Engineer: What is the target?

Analyst: It is a protein from Gammaproteobacteria that contains the barrel-sandwich domain of an RND efflux pump membrane fusion protein. The site is a surface of strands with adjoining loops.

Engineer: The target sequence is: MSLLLKQSIKPRRKQCLVLSAMLALLPGCGDNSNSGAGDSESGAGALPMEVQVASVESRSTEATFWAAGVVAPVRRARLGTRQAGSVQEVLVEAGDSVETGQPVLRVDARDLQAALSAARLARQAATTARDTANRNRERFQRLFEQQLIARARLEEVELAAEDARRRLEQAEAELAAIEVNLDYAMLRAPFAGVVSEVLADVGTFVAPGPPLVIFEDRSRLEINAAIGQDTGARLLSGATLQLRAEGVEQRMSGRIQALLPALEQPGVGQRLRLVIDEPPPGLAPGMVVEIKLPAAGSTRGFMVIPDSAVLPRGQLDGVFVVEPDNRGQLRVYLRWISIAPPGDLQVPGRVHVLHGLSVGERVVVGEAVNSLADGQRVRLDGS

The starting design, a 63-residue helical minibinder, is: SRRERIERIFLREYRRLRRRSDDDDEENDIFLMLQAYYYARRQLDDEEDRRLLLRFFRRFFRR

Structure prediction before any mutation:
Amino acid sequence: MSLLLKQSIKPRRKQCLVLSAMLALLPGCGDNSNSGAGDSESGAGALPMEVQVASVESRSTEATFWAAGVVAPVRRARLGTRQAGSVQEVLVEAGDSVETGQPVLRVDARDLQAALSAARLARQAATTARDTANRNRERFQRLFEQQLIARARLEEVELAAEDARRRLEQAEAELAAIEVNLDYAMLRAPFAGVVSEVLADVGTFVAPGPPLVIFEDRSRLEINAAIGQDTGARLLSGATLQLRAEGVEQRMSGRIQALLPALEQPGVGQRLRLVIDEPPPGLAPGMVVEIKLPAAGSTRGFMVIPDSAVLPRGQLDGVFVVEPDNRGQLRVYLRWISIAPPGDLQVPGRVHVLHGLSVGERVVVGEAVNSLADGQRVRLDGS
Amino acid sequence: SRRERIERIFLREYRRLRRRSDDDDEENDIFLMLQAYYYARRQLDDEEDRRLLLRFFRRFFRR
Repeated sequence: MSLLLKQSIKPRRKQCLVLSAMLALLPGCGDNSNSGAGDSESGAGALPMEVQVASVESRSTEATFWAAGVVAPVRRARLGTRQAGSVQEVLVEAGDSVETGQPVLRVDARDLQAALSAARLARQAATTARDTANRNRERFQRLFEQQLIARARLEEVELAAEDARRRLEQAEAELAAIEVNLDYAMLRAPFAGVVSEVLADVGTFVAPGPPLVIFEDRSRLEINAAIGQDTGARLLSGATLQLRAEGVEQRMSGRIQALLPALEQPGVGQRLRLVIDEPPPGLAPGMVVEIKLPAAGSTRGFMVIPDSAVLPRGQLDGVFVVEPDNRGQLRVYLRWISIAPPGDLQVPGRVHVLHGLSVGERVVVGEAVNSLADGQRVRLDGS
Repeated sequence: SRRERIERIFLREYRRLRRRSDDDDEENDIFLMLQAYYYARRQLDDEEDRRLLLRFFRRFFRR
């Protein structure tokens, strides 16, 4: 059986005025106490109004749940010394902002400073010796060209110049090595960020190993969570998940950075790591947040009808439900319903019904809704 | 009490996970807390219990 979609041409306005005009038709004198509403239904030749219907449909969406995650900075550095010694200066305090390469702490390098002075003097002496040996070589080269000395004598002076050159290279290498070690006495920020803790005081002896300054890049934040293998299988790398936190009213989302494998325990298979590239005010490392995740193997059902079936009446919404009467003839009955506010579950051209209908019921759609009355006989468009 | 039952469920899971881990690293401990939360939440059917668990977890994590 094919249903034909029928174009209806109906007046859209003044429906109350039309009803008022029909009420002015009193078929008899005012002495009759008959029930005027029955006349239109007792007529054997009256044609029922033709209507189009739609069934109340069930639609599903993926169910969700909220899991816990913990906020961390995107980078955290634990700065320690490469040189043992006493702390000479501390150039930062907890809470300070710093730039990449900014000095934060100096270790006393008195022995290296003394070595630097000695190495500079040694390089200077070797430079002078090299210059002198080169002038001597040039002089003896000219004497040899004039045939005033033996070649063996020139070779002696050439060897002495080469030795002086090598000693200068050694002095330069020693100076460079000391300069590198002095650089290690200064602790510097590896990236721009905030000093979280300062664990060393001026005058305290420090050694390689323990951290002296703790340092965080809070320009972006991470969220870490434990999730089940089945939940992780539903997530796409790079996708965005909704977040919420107590005390943060702004909408938040995080991008999946990593799903790290975890082990064979029932129900927990993976570490989830999200990144928040522009964290809202009030979100800080150490906070607990909730992450909106898909629920495994579950979908939420909800009822939808075409929006053209809805008859708004002030603060109420109605529909006309089509049901057969005792004689098998189709009638419509006005039913009041509850409709969900617009939200993330919107389906184009449809509304979400909360209460008042059941799946499989038929409702009138289209402009005919505006022309019907409760209890009216109808027929489906079947031609 | 209801609150005490929920806290006991979480602490049992956390102690179980802690005993199986040889690693005392702070980052590992945070992950064990998150795993304990995940396991404890799965044992709860009621949304009020889940809200109480989250409230407890926030306090526990800050310690």

How does it sit on the site?

Analyst: Its second and third helices lie against the strands. All structures and binding effects here are computed predictions, not experimental findings.

Engineer: With that design as the template, what do Glu27Leu and Tyr39Leu do in helix 2?

Analyst: Predicted binding is about the same, so the template stays. Binder Tyr39 hydrogen-bonds to target Gln265 and rests on Val268, whereas leucine only grazes Val268. Position 27 loses a faint contact with target Arg273. The binder shifts, and new contacts, including its Leu32 against target Glu264, may compensate.

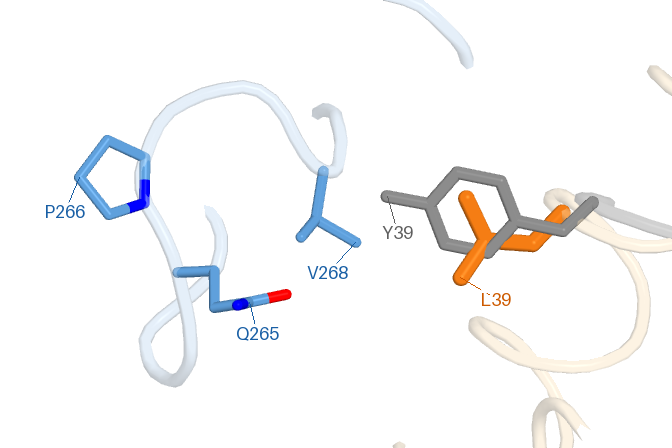
Tyr39Leu beside target Gln265, Pro266 and Val268, with the old side chain gray, the new one orange and target residues blue. Throughout, dashed lines are the polar contacts of just the one model drawn; some don't hold up in repeat predictions, and the text doesn't count them.

Engineer: What about Arg41Lys with Phe57Met?

Analyst: The pair is predicted to destabilize the complex severely and is dropped. In the template, Arg41 hydrogen-bonds to the backbone of target Trp66, and Phe57, in helix 3, covers target Ala68 and Val288. The variant has no reliable placement, so neither change can be singled out.

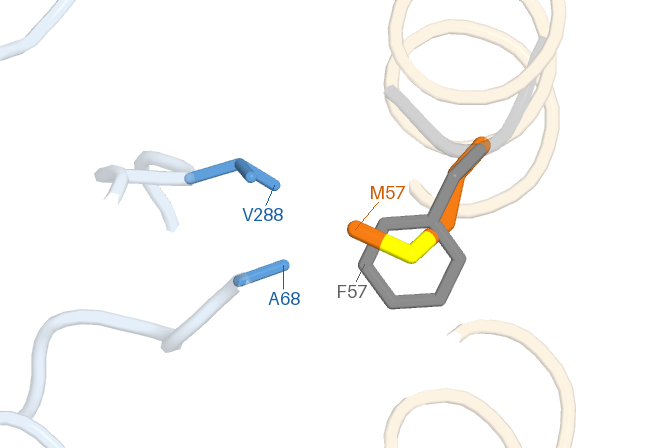
Phe57Met with target Ala68 and Val288.

Engineer: And Leu34Met alone, in helix 2?

Analyst: Predicted binding is weaker, and leucine stays. It nestles against target Gly69, Val70, Asn224 and Ala225, bridging two strands. With methionine, the binder's position becomes uncertain. Both are hydrophobic, so leucine's compact, branched shape probably matters.

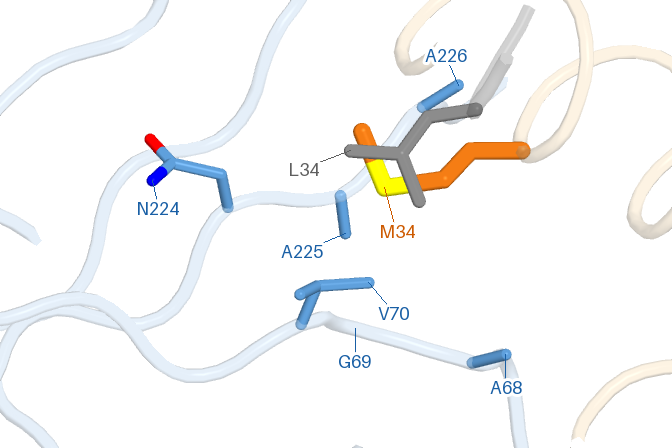
Leu34Met among target Gly69, Val70, Asn224 and Ala225.

Engineer: How do Tyr37His, Tyr39Leu and Arg41Met fare together?

Analyst: The modelled interface improves, and all three enter the template. His37 touches target Ala67 as well as Ala68, which the tyrosine already reaches. Met41 trades the backbone hydrogen bond to target Trp66 for packing against Phe65, a natural partner for a flexible nonpolar chain. Leu39 keeps target Val268 but gives up Gln265, and binder Tyr38 adds target Ala226. Broader packing may explain the gain, though no single change can take the credit.

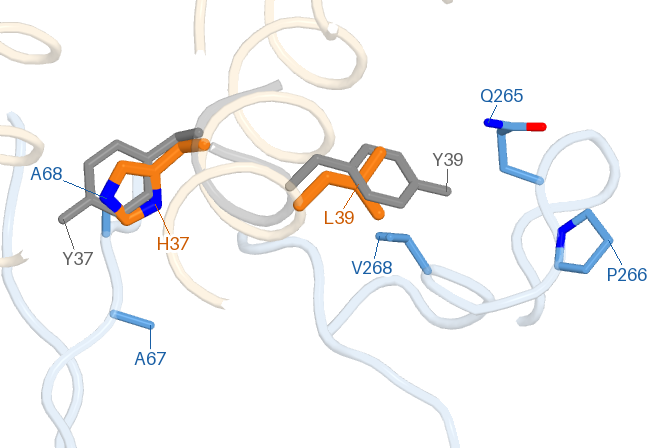
Tyr39Leu and Tyr37His with target Ala67, Ala68, Gln265 and Val268.

Engineer: What happens with Leu34Gly and Arg58Leu?

Analyst: Predicted binding is far weaker, so neither is kept. No dependable binding arrangement emerges, but the chemistry suggests two problems. Glycine removes the side chain bridging the target strands and tends to loosen helices. In helix 3, leucine cannot replace the salt bridges from Arg58 to target Glu246 and Glu290.

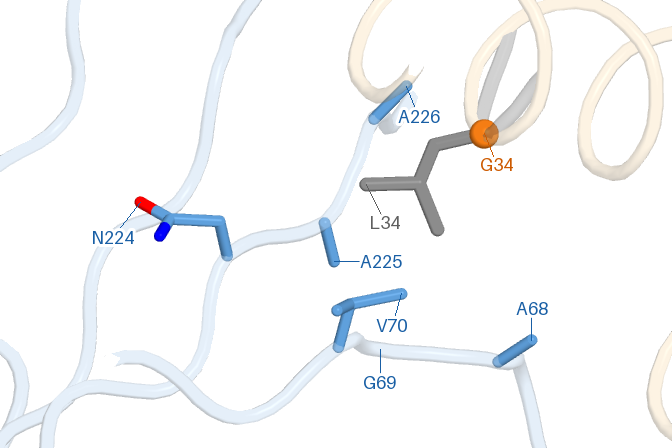
Leu34Gly, overlaid on the template's pose, near target Gly69, Val70, Asn224 and Ala225.

Engineer: What does a round with Ser21Thr and Leu39Ala show?

Analyst: The modelled interface holds about level, and the template is unchanged. Ser21, in a binder loop, only brushes target Glu264, and threonine makes no lasting contact. Ala39 no longer reaches target Val268. Losing these at little apparent cost suggests that both positions are peripheral.

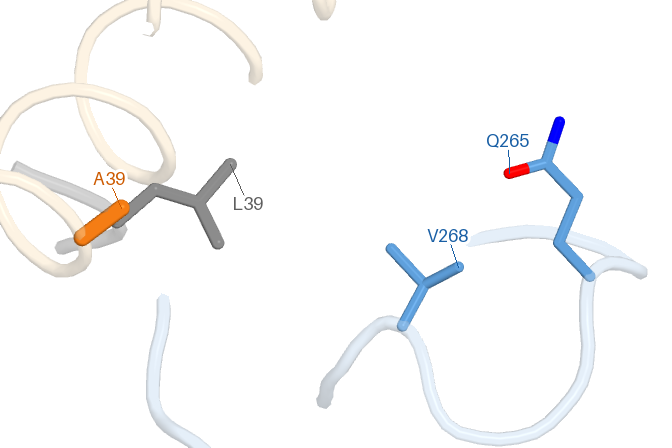
Leu39Ala near target Gln265 and Val268.

Engineer: And Ile30Val, Phe31Pro and Gln35Leu, all in helix 2?

Analyst: The modelled interface deteriorates, so they are set aside. Val30 preserves the contact with target Val70. Phe31 lies against target Ala226, Ala262 and Arg271, and proline holds none of them. Position 35 moves from target Ala226 and Val268 to Gln265. Proline is a plausible culprit, since it removes an aromatic face and disrupts helical hydrogen bonding, but its effect is not isolated.

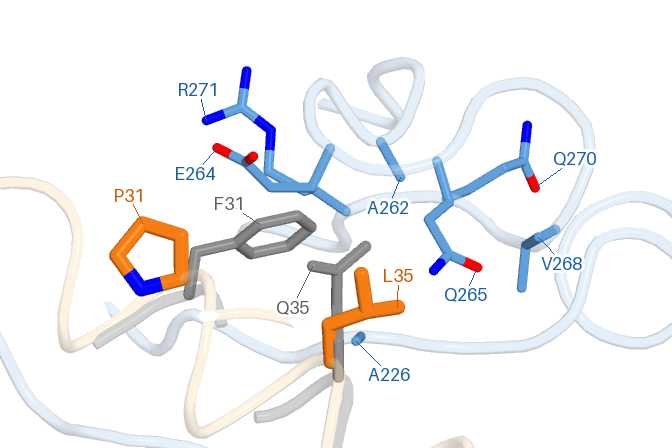
Gln35Leu and Phe31Pro with target Ala226, Ala262, Gln265, Val268 and Arg271.

Engineer: What does Phe61Ala do in helix 3?

Analyst: It is predicted to stabilize the complex and joins the template. Phe61 covers target Val70, Gly286 and Val288, while alanine just skims Val288. Elsewhere, binder Phe57 gains target Val70 and binder Tyr38 gains target Gly269, although Tyr38 loses its hydrogen bond to the Gly228 backbone and some other packing disappears. Removing the ring may let its neighbours settle better, but the contacts alone do not clearly explain the gain.

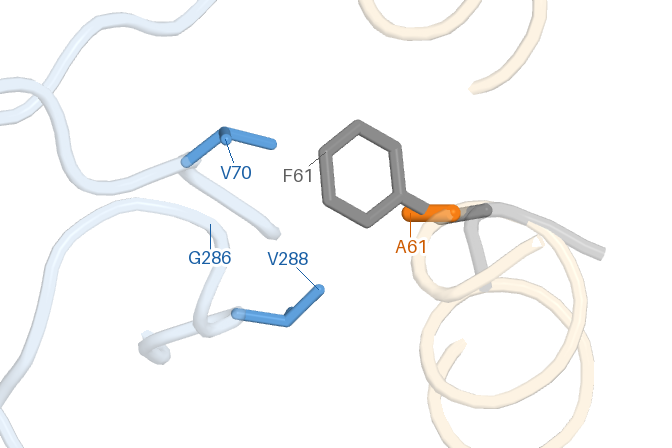
Phe61Ala with target Val70, Gly286 and Val288.

Engineer: How does Leu34Met behave on this template?

Analyst: Predicted binding is much weaker, and leucine again stays. Methionine retains target Val70, Asn224 and Ala225 but loses Gly69, and the binder shifts. Its Tyr38 and Phe57 lose their new packing, even though the Gly228 hydrogen bond returns. Leucine's shape seems to set how both helices sit.

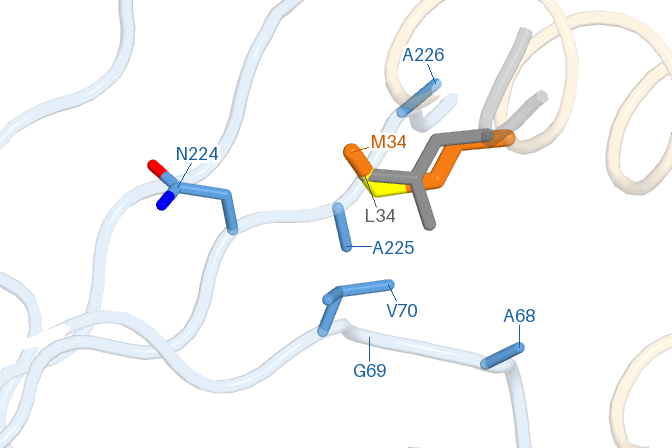
Leu34Met against target Gly69, Val70, Asn224 and Ala225.

Engineer: What about Arg58Trp by itself?

Analyst: That change is predicted to destabilize the complex and is not adopted. Arginine lays its chain on target Val288 and pairs its positive tip with Glu246 and Glu290. Tryptophan keeps Val288 and adds Met287, but both salt bridges vanish and the binder moves. Hydrophobic bulk appears to be a poor substitute for charge here.

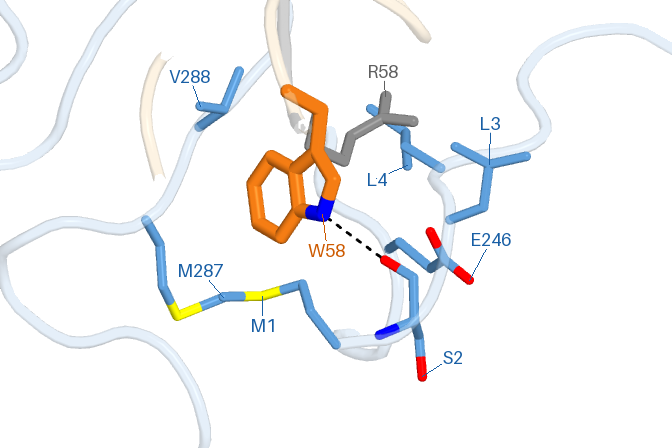
Arg58Trp with target Glu246, Met287 and Val288.

Engineer: What follows from Leu34Arg, Arg58His and Arg62Lys?

Analyst: The modelled interface deteriorates sharply, and the template stands. The variant cannot be placed with confidence, so any reasons are inferences. Arg34 would push a long, charged chain into leucine's snug seat, and the shorter, mostly neutral His58 would pair poorly with the target glutamates. Binder Arg62 has no persistent target contact to lose.

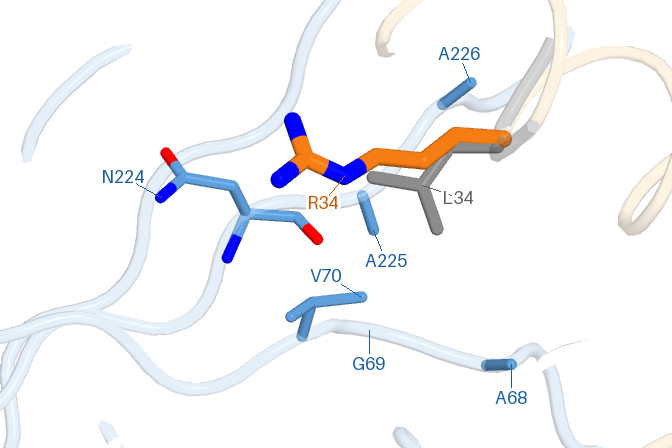
Leu34Arg among target Gly69, Val70, Asn224 and Ala225.

Engineer: And Arg20His, Asn28Glu and Arg58Met?

Analyst: Predicted binding is weaker, so none carries forward. His20, in helix 1, loses a marginal contact with target Gln265. Glu28 forms a salt bridge to target Arg271, where asparagine has no stable partner. Met58 keeps target Val288 but forfeits both glutamates. The new bridge may not repay that loss, which would fit the tryptophan result.

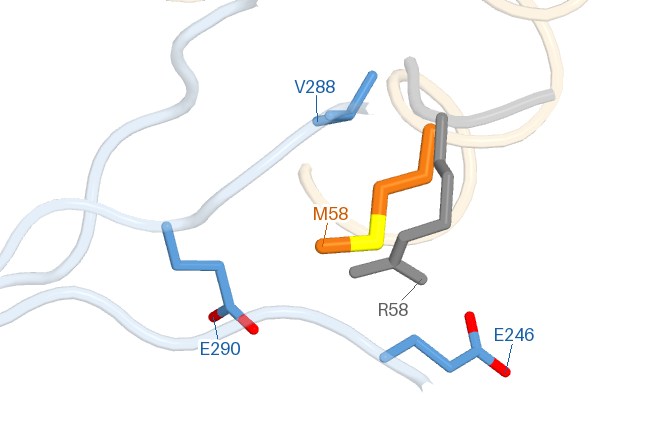
Arg58Met with target Glu246, Val288 and Glu290.

Engineer: What do Arg42Glu and Leu54Ile do?

Analyst: Together they are predicted to stabilize the complex, and both go into the template. Arg42, in helix 2, barely reaches target Gly267, and glutamate makes no sustained contact. In helix 3, Ile54 retains leucine's packing on target Trp66, Ala67 and Glu290 but releases Ala68. The contacts do not explain the improvement, and either change could be responsible.

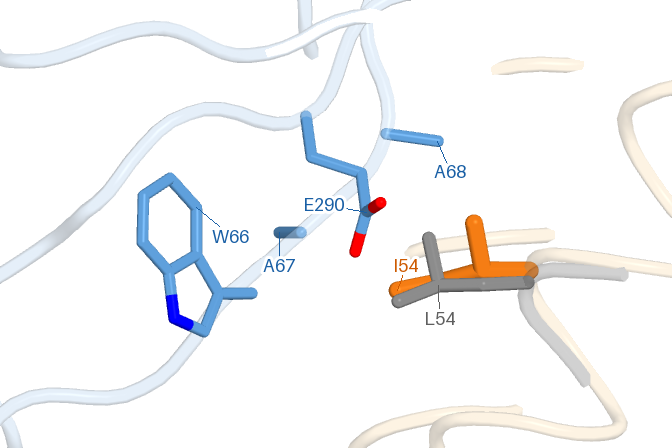
Leu54Ile with target Trp66, Ala67, Ala68 and Glu290.

Engineer: How about Tyr38His with Ala61Val?

Analyst: Predicted binding is essentially unchanged, so the template stays. Tyr38 spans target Ala226, Ile227, Gly228, Val268 and Gly269, while the smaller histidine keeps only the first two. Val61 adds packing on target Val70 and Val288, but the salt bridge from binder Glu27 to target Arg271 disappears. Gains and losses may cancel.

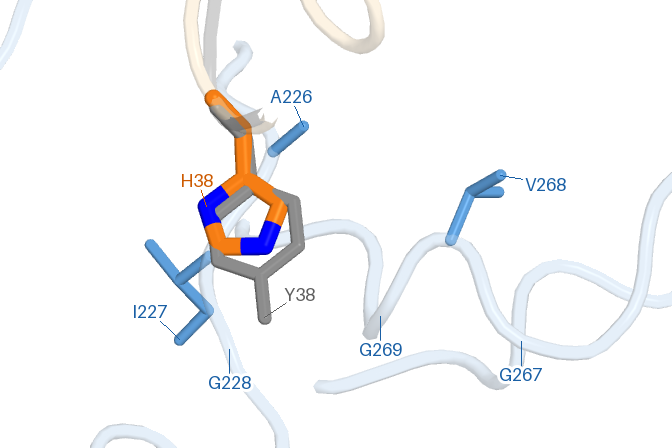
Tyr38His with target Ala226, Ile227, Gly228, Val268 and Gly269.

Engineer: Which design comes out best overall?

Analyst: The one carrying Tyr37His, Tyr39Leu, Arg41Met, Arg42Glu, Leu54Ile and Phe61Ala. Its predicted binding is far stronger than the starting design's, and its interface is modelled with confidence.

Its sequence is: SRRERIERIFLREYRRLRRRSDDDDEENDIFLMLQAHYLAMEQLDDEEDRRLLIRFFRRFARR

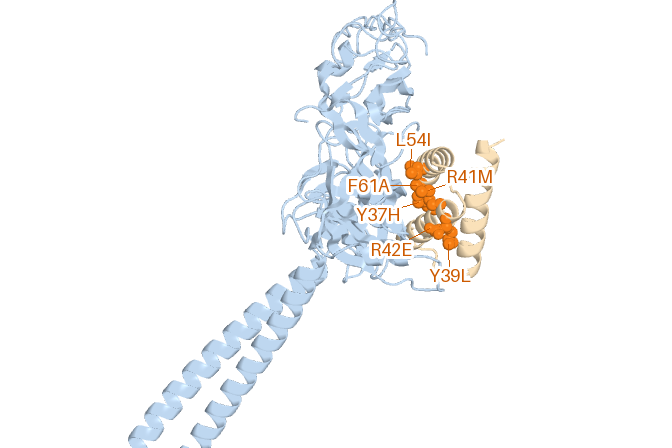
The whole final complex, with the target pale blue, the binder pale orange and side chains that differ from the start as orange spheres.

Engineer: So what does this target want from a binder?

Analyst: The predictions favor a hydrophobic centre bordered by complementary charges. The clearest preferences are leucine at binder position 34, seated on target Gly69, Val70, Asn224 and Ala225, and arginine at 58, pairing with target Glu246 and Glu290.

Around them, the best model places the rings of binder Phe31, Tyr38 and Phe57 on target Arg271, the stretch from Ala226 to Gly228, and Val288, respectively. Binder Met41 and Ile54 cover target Phe65 through Ala67, and binder His37 hydrogen-bonds to the target Ala68 backbone. Binder Glu26 and Glu27 meet target Arg76 and Arg271. None of these is tested alone, so their individual importance is less certain.

The predictions also favor a small side chain at binder position 61 and tolerate variety at 39. They argue against replacing Leu34, even with methionine, against removing the positive charge at 58 and, more tentatively, against proline within helix 2.